# Fitting a minibinder to a response regulator domain

A binder for this site has to cover an exposed patch of nonpolar helical side chains while accommodating the acids, polar groups and loop backbone around it. Burying the patch is favorable, but stripping water from its polar rim carries a cost. The target is a response regulatory domain-containing protein from Actinomycetes.

Target sequence: MFGGGPATTTGAADRAGTDWVMNRTPPPRLRVLVADDNPVIGDALRALLDSEPDIEVVAVALDAGEAVALAELLSPEVAVLDVRIPGGGGAWMAREIRRRVPHTRLMAFSAHSDTRSIAQMASAGVTEYLVKGSPNTEIVAAIRRVCANSANGTE

Starting binder, 72 residues: MPRRRWRRRRPYRPRRATGTPAERRRARILNMADVAANYFGDEVERELARLDDDQRERRVRELLDELLREAA

Here is the predicted structure of the unmutated complex.
């Protein structure tokens, strides 16, 4: 029911949004898909994100088609999307995930900060855009932010 | 002119974080340490092995931050 819902990291952050369902059990971990073909990024993100008590990386996809397939299979709460991933690119991947798995929240994690890249992802519905090189705490904060906002909560 | 040569030295096989909260935290720290040692090498692995859990956690988070920054 709310198993895959917007679990935030600390009890203080959860008080308003999920109280009626989750008071009696700890909130489930936020399930995250990472789409990035660089194995260093994949390994580091998995270890970093899994270290948070409220976050779990359920898969790392190495190309856009794989990411879309895994998102459909696993229904993650969040997908962290490389913008220049092989096999279709970040914007195509984002549009397909939004179409097939509309409850999955999306954020970009990119080596590229140019206006065109940001605009392409925004036009695909991805407004949380983080540049590689940002502190690790910002990556975790962005994941929590996209889930807390429940932007895809519109039916 | 050399390119960044991050290579995975060993398959990454994270521990399941089970048990008490303290045991779960330790497993997560050790998983981060395994990634750091895998990419930075034996000297870092030995450094991390000498640290207590609090010191190790701070150090591995710095190392992972460096990996993510340099792999970009």
């Amino acid at each position: 029911m709310f198993g895959g819902g917007p679990a935030t990291t600390t009890g203080a952050a959860d008080r308003a949004g999920t109280d009626w369902v989750m008071n009696r059990t700890p909130p489930p971990r936020l399930r995250v898909l990472v789409a990035d073909d660089n194995p260093v990024i994949g390994d580091a993100l998995r270890a970093l994100l899994d270290s948070e008590p409220d976050i779990e990386v359920v898969a790392v996809a190495l190309d856009a088609g794989e990411a879309v397939a895994l998102a459909e299979l696993l229904s993650p709460e969040v997908a962290v999307l490389d913008v220049r991933i092989p096999g279709g690119g970040g914007a195509w991947m984002a549009r397909e995930i939004r179409r097939r798995v509309p409850h999955t929240r999306l954020m970009a994690f990119s080596a590229h900060s140019d206006t065109r890249s940001i605009a392409q992802m925004a036009s695909a519905g991805v407004t949380e855009y983080l540049v590689k090189g940002s502190p690790n705490t910002e990556i975790v904060a962005a994941i929590r932010r996209v889930c807390a906002n429940s932007a895809n909560g519109t039916e | 002119m050399p390119r960044r040569r991050w290579r995975r030295r060993r398959p990454y096989r994270p521990r399941r974080a089970t048990g008490t909260p303290a045991e779960r935290r330790r497993a997560r720290i050790l998983n981060m340490a395994d990634v750091a040692a895998n990419y930075f090498g034996d000297e870092v692995e030995r450094e991390l092995a000498r640290l207590d859990d609090d010191q190790r956690e701070r150090r591995v988070r710095e190392l992972l931050d460096e990996l993510l920054r340099e792999a970009a």

The binder meets the target with its N-terminal loop, first and third helices, and short tail. Every structure and outcome here is computed, with no assay behind it. Each step makes substitutions in the best design so far and is compared with that design.

## Step 1: D65Q and E66I

Problem: What binding outcome is expected from D65Q with E66I?

Solution: Likely an improvement, and both carry forward. On the binder's third helix, Q65 keeps the aspartate's hydrogen bond to the target's N136 backbone and also rests against P135. I66 makes no lasting contact. The longer, neutral glutamine may suit this loop, though neither substitution is tested alone.

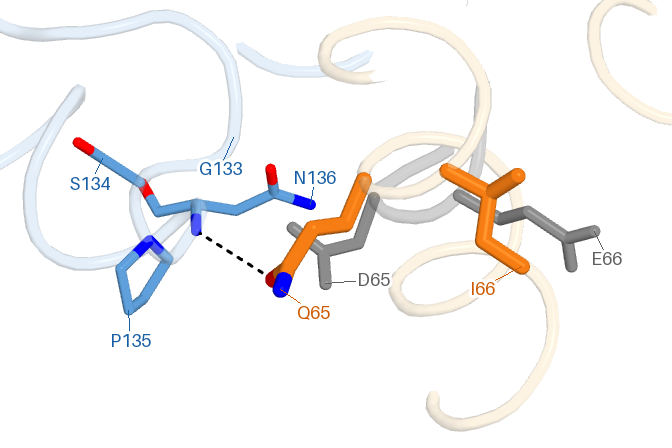
D65Q and E66I near target G133 to N136, with old side chains gray, new ones orange and target residues blue. In every panel, a dashed line is a polar contact in that particular model; only those that persist from model to model count as bonds in the text.

## Step 2: R5N and R61K

Problem: Do R5N and R61K enhance affinity, reduce it or leave it alone?

Solution: They are predicted to be neutral, and are not kept. Binder loop position 5 stays off the target. On the third helix, R61's hydrogen bond to target S51 gives way to a backbone hydrogen bond between K61 and target N136, perhaps an even trade.

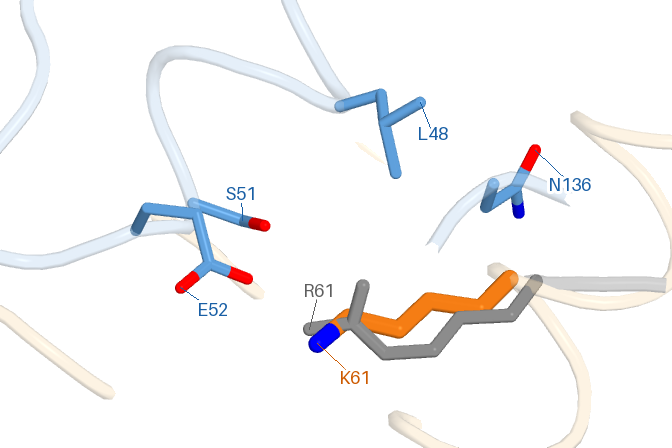
R61K with target L48, S51, E52 and N136.

## Step 3: Y39L and L64N

Problem: How would binding shift with Y39L and L64N?

Solution: It is predicted to weaken sharply. On the binder's first helix, Y39 hydrogen-bonds to target D43 and the P39 backbone, whereas leucine only grazes V40 and D43. On the third, N64 gains hydrogen bonds but gives up leucine's contact with target L48. Polar bonds seem a poor replacement for nonpolar coverage here.

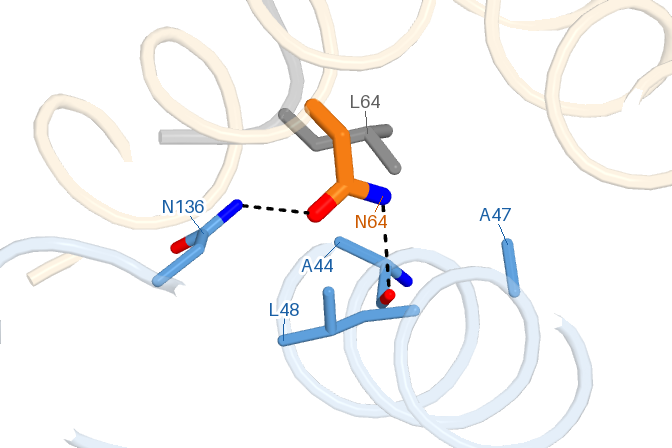
L64N with target A44, A47, L48 and N136.

## Step 4: R61N and Q65Y

Problem: Could R61N with Q65Y boost binding?

Solution: No, the model expects weaker binding. N61 swaps target S51 for N136, much as lysine does. Y65 still meets target P135 but loses the hydrogen bond to the N136 backbone. Since the similar swap at 61 is tolerated, tyrosine is the likelier cause.

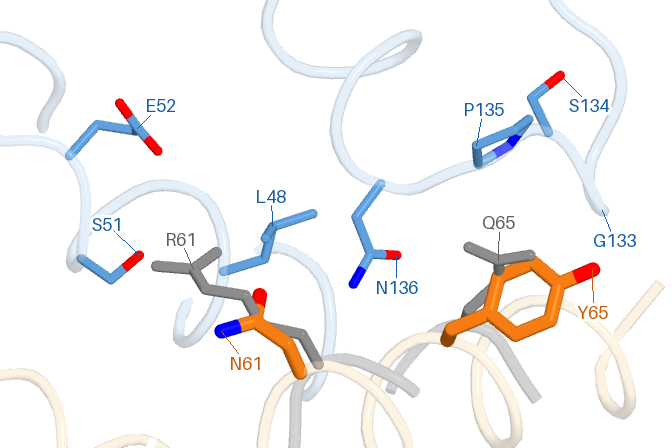
Q65Y and R61N with target S51, E52, P135 and N136.

## Step 5: W6F and A17I

Problem: After W6F and A17I, how well does the design bind?

Solution: Better than before, by prediction, so both are kept. In the binder's loop, F6 lies against target V40 as tryptophan does, while I17 reaches target D50, which alanine does not. Binder L67 also picks up target A44. The added packing may explain the gain.

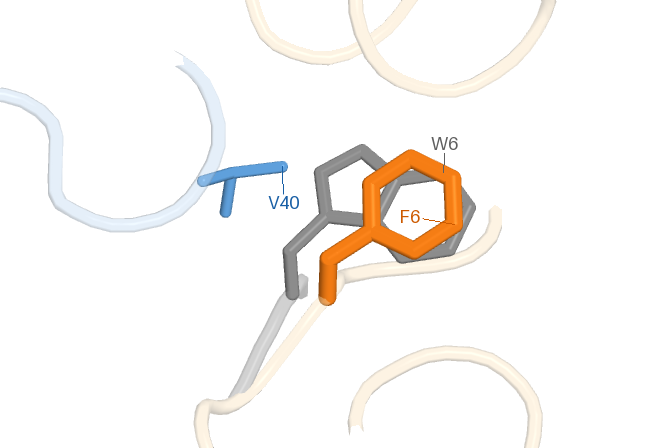
W6F beside target V40.

## Step 6: R28T and L68A

Problem: Would R28T with L68A be a gain or a loss?

Solution: A large predicted loss. L68, on the binder's third helix, nestles among target I41, A44 and L45, and alanine is too short to fill that space. Binder L64 and L67 also lose target A44. On the first helix, T28 keeps target S51 but loses P53. A hollowed nonpolar core probably does much of the damage.

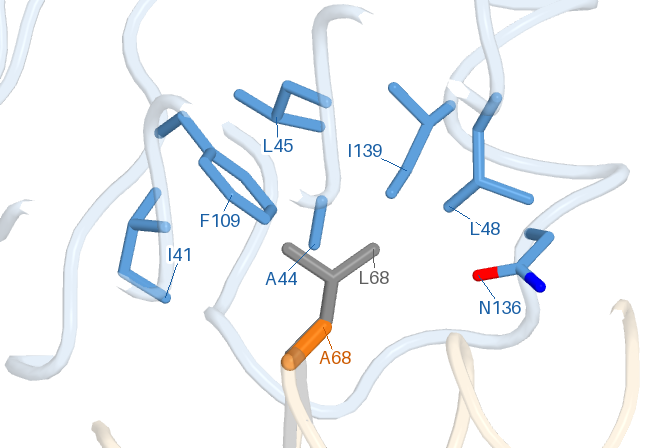
L68A with target I41, A44, L45 and their neighbors.

## Step 7: F6L and T18N

Problem: What is the expected outcome of F6L with T18N?

Solution: Binding is likely impaired. L6 still touches target V40, and binder loop position 18 has no stable contact before or after. A ring may cover valine better, but the contacts do not explain the decline.

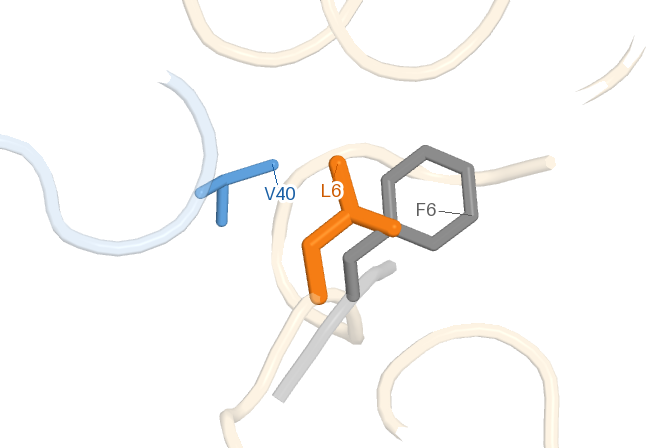
F6L beside target V40.

## Step 8: R8D and R28D

Problem: How should R8D with R28D be classed for affinity?

Solution: As affinity-reducing, in the model. The binder's loop loses the salt bridge from R8 to target D43, and D28 keeps target S51 but no longer reaches P53. Both introduce negative charge toward a face bearing D43, D50 and E52, so repulsion may contribute.

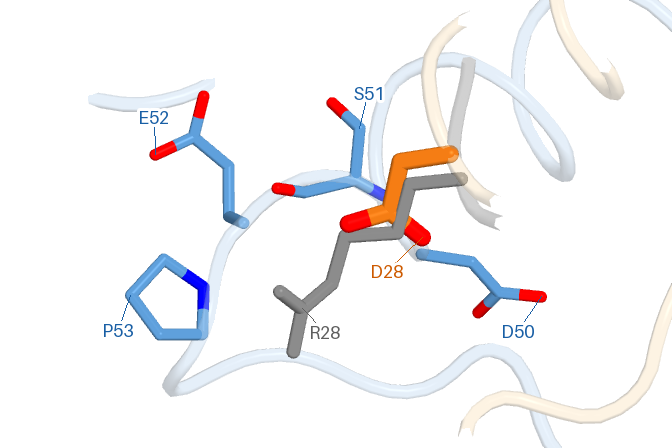
R28D with target D50, S51, E52 and P53.

## Step 9: Y39M and L64I

Problem: Which way would Y39M and L64I move binding?

Solution: It is expected to weaken greatly. M39 retains target V40 and D43 but lacks tyrosine's ring and hydrogen bonds. I64 holds target A44 and loses L48. Isoleucine branches closer to the backbone than leucine, so shape may matter as well as hydrophobicity.

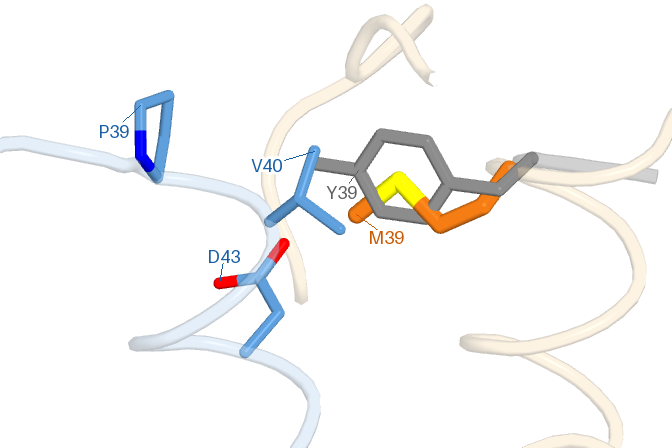
Y39M with target P39, V40 and D43.

## Step 10: Y39F and E70D

Problem: Could Y39F with E70D strengthen binding?

Solution: Yes, binding is predicted to improve, and both carry forward. F39 gives up tyrosine's hydrogen bonds yet still lies against target V40 and D43, suggesting that the ring matters more than the hydroxyl. Position 70, on the third helix, stays clear of the target. Binder Y12 gains target A47, and the tail's backbone hydrogen bond to target N38 passes from A71 to A72.

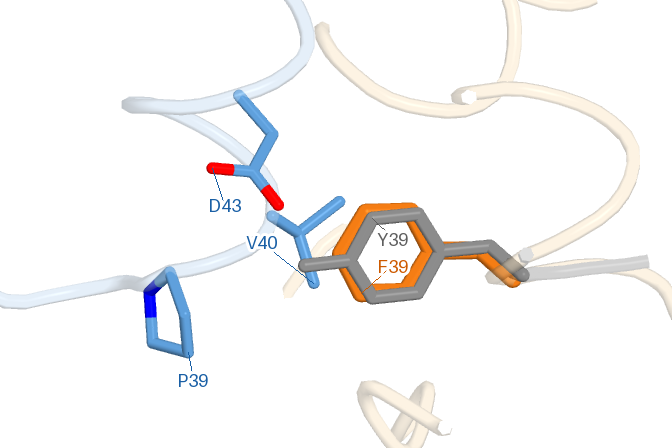
Y39F with target P39, V40 and D43.

## Step 11: Y12L and N38R

Problem: How well does the binder hold on after Y12L and N38R?

Solution: Far less well, the model predicts. Y12 in the binder's loop spans target D43, R46 and A47, while leucine reaches only D43. On the first helix, binder N38 brushes D43, but arginine finds no lasting partner. R8's salt bridge also disappears, so the broad ring may help seat the loop.

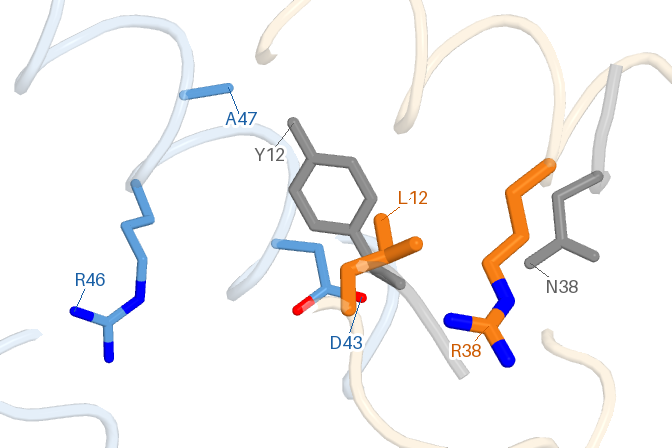
Y12L and N38R with target D43, R46 and A47.

## Step 12: R28L and M32H

Problem: Are R28L and M32H a gain or a loss together?

Solution: A severe predicted loss. Beforehand, R28 hydrogen-bonds to the target's S51 backbone and touches P53, while M32, one turn along, covers target A47 and S51. The variant cannot be placed reliably on the target, so there are no new contacts to interpret.

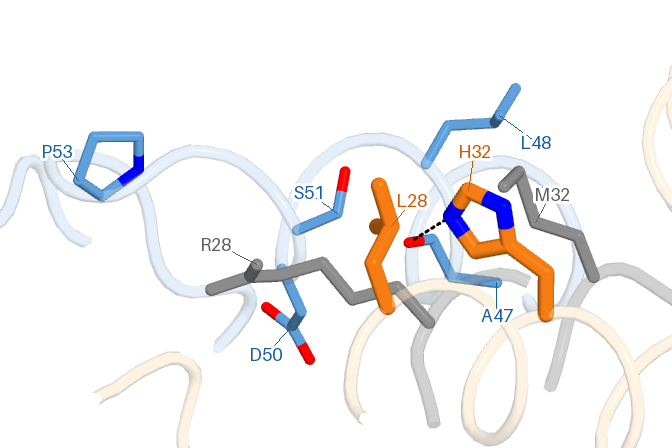
R28L and M32H with target A47, S51 and P53.

## Step 13: L67M and R69M

Problem: What should we expect from L67M with R69M?

Solution: Predicted binding is badly impaired. On the third helix, M67 keeps target V40 but loses A44, while M69 meets target G133 as arginine does. Binder F6 and I17 lose their contacts too. Leucine's compact branch may brace the interface better than flexible methionine.

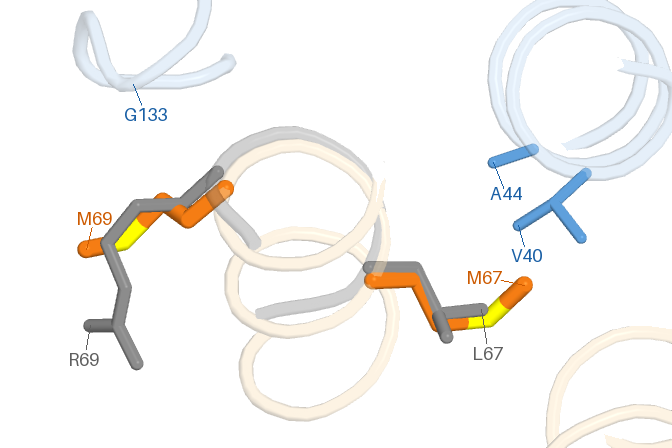
L67M and R69M with target V40, A44 and G133.

## Step 14: L64F and L67I

Problem: Is L64F with L67I enhancing, reducing or neutral for affinity?

Solution: Strongly reducing, by prediction. F64 adds target A47 to leucine's A44 and L48, but I67 only skims V40 and A44, where leucine sits firmly. Binder Y12 and V35 lose A47, suggesting that the larger ring crowds other contacts out.

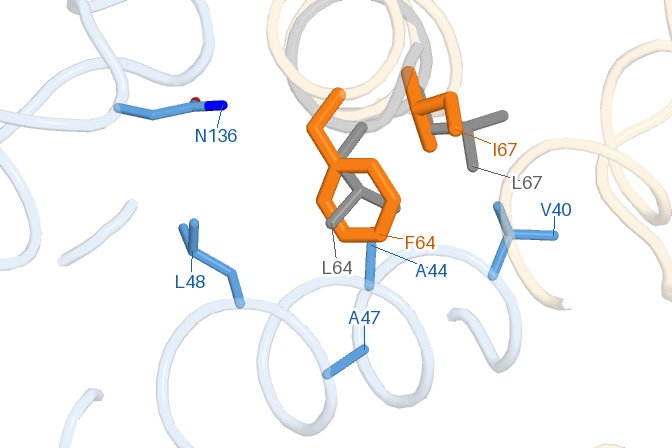
L64F and L67I with target V40, A44, A47 and L48.

## Step 15: F39L and Q65Y

Problem: How would binding respond to F39L and Q65Y?

Solution: It is predicted to weaken. L39 retains target V40 but loses D43. Y65 keeps target P135 but drops glutamine's hydrogen bonds, which now reach the backbone of both S134 and N136. Each substitution appears in an earlier setback, so both may contribute.

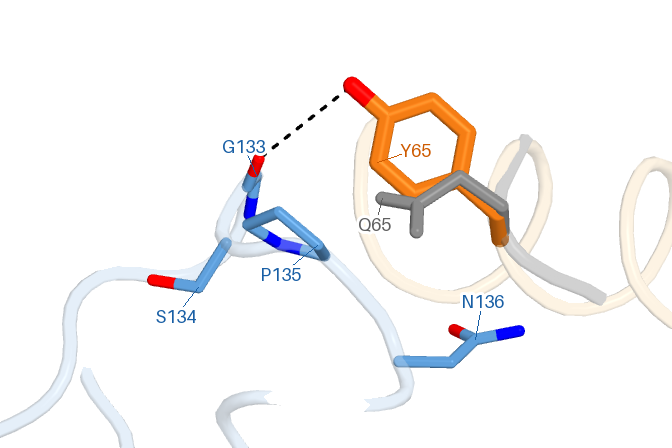
Q65Y with target S134, P135 and N136.

## Step 16: F6L and Q65D

Problem: Could F6L with Q65D improve binding?

Solution: No, a steep drop is predicted. This time L6 leaves target V40. D65 still hydrogen-bonds to the target's N136 backbone but misses S134 and P135, and binder R8 loses its salt bridge. The result fits a preference for a ring at 6 and glutamine's reach at 65.

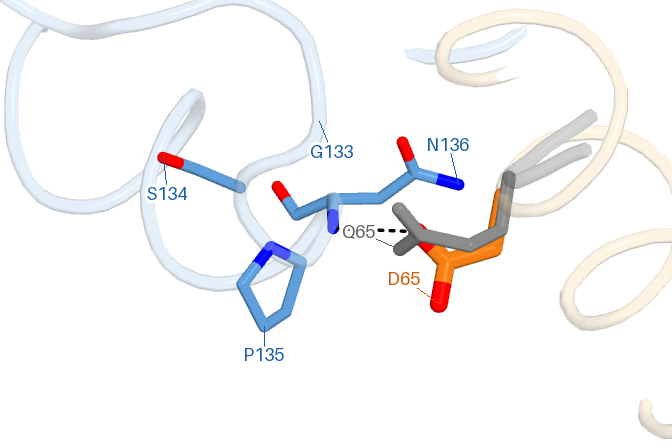
Q65D with target S134, P135 and N136.

## Step 17: R28Q and N31R

Problem: After R28Q and N31R, how does binding compare?

Solution: It is expected to be much weaker. Q28 hydrogen-bonds to the target's backbone at D50 instead of S51 and loses P53. On the same helix, position 31 only brushes target A47 either way. The binder shifts, with F6 leaving target V40 and Y12 leaving D43 and R46, so R28 may help fix its orientation.

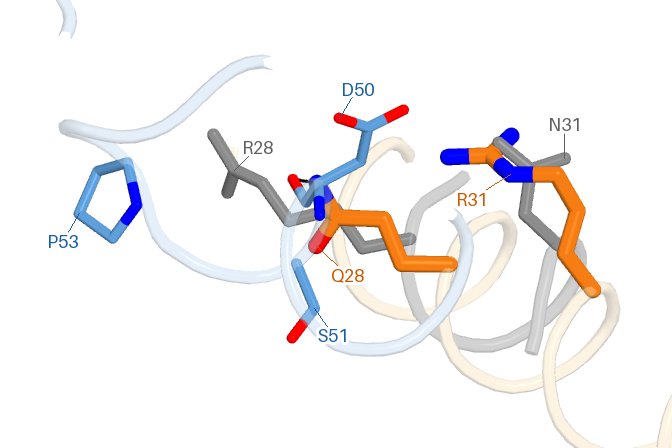
R28Q and N31R with target D50, S51 and P53.

## What this target wants

The best design comes from step 10 and carries W6F, A17I, Y39F, D65Q, E66I and E70D. It is predicted to bind far better than the start, with a confidently modelled interface.

Final binder: MPRRRFRRRRPYRPRRITGTPAERRRARILNMADVAANFFGDEVERELARLDDDQRERRVRELLQILLRDAA

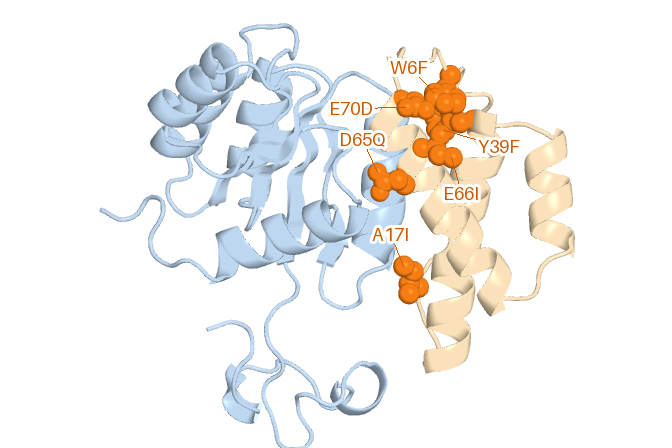
The final complex, with the target pale blue, the binder pale orange and side chains that differ from the start as orange spheres.

Because substitutions come in pairs, individual preferences remain inferences. The predictions favor leucines at binder positions 64, 67 and 68, covering target V40, I41, A44, L45 and L48. They also favor aromatic rings along the same target helix: F6 on V40, F39 on V40 and D43, and Y12 across D43, R46 and A47. Binder M32 and V35 add coverage of target A47, and I17 reaches D50.

At the rim, the predictions favor long polar side chains on the binder: R8 for target D43, R28 for S51 and P53, and Q65 for the loop from S134 to N136. Position 61 appears to accept lysine as well as arginine.

They argue against shrinking or reshaping the core leucines, replacing the rings with aliphatic side chains, putting tyrosine or aspartate at 65, and turning the rim arginines into acids.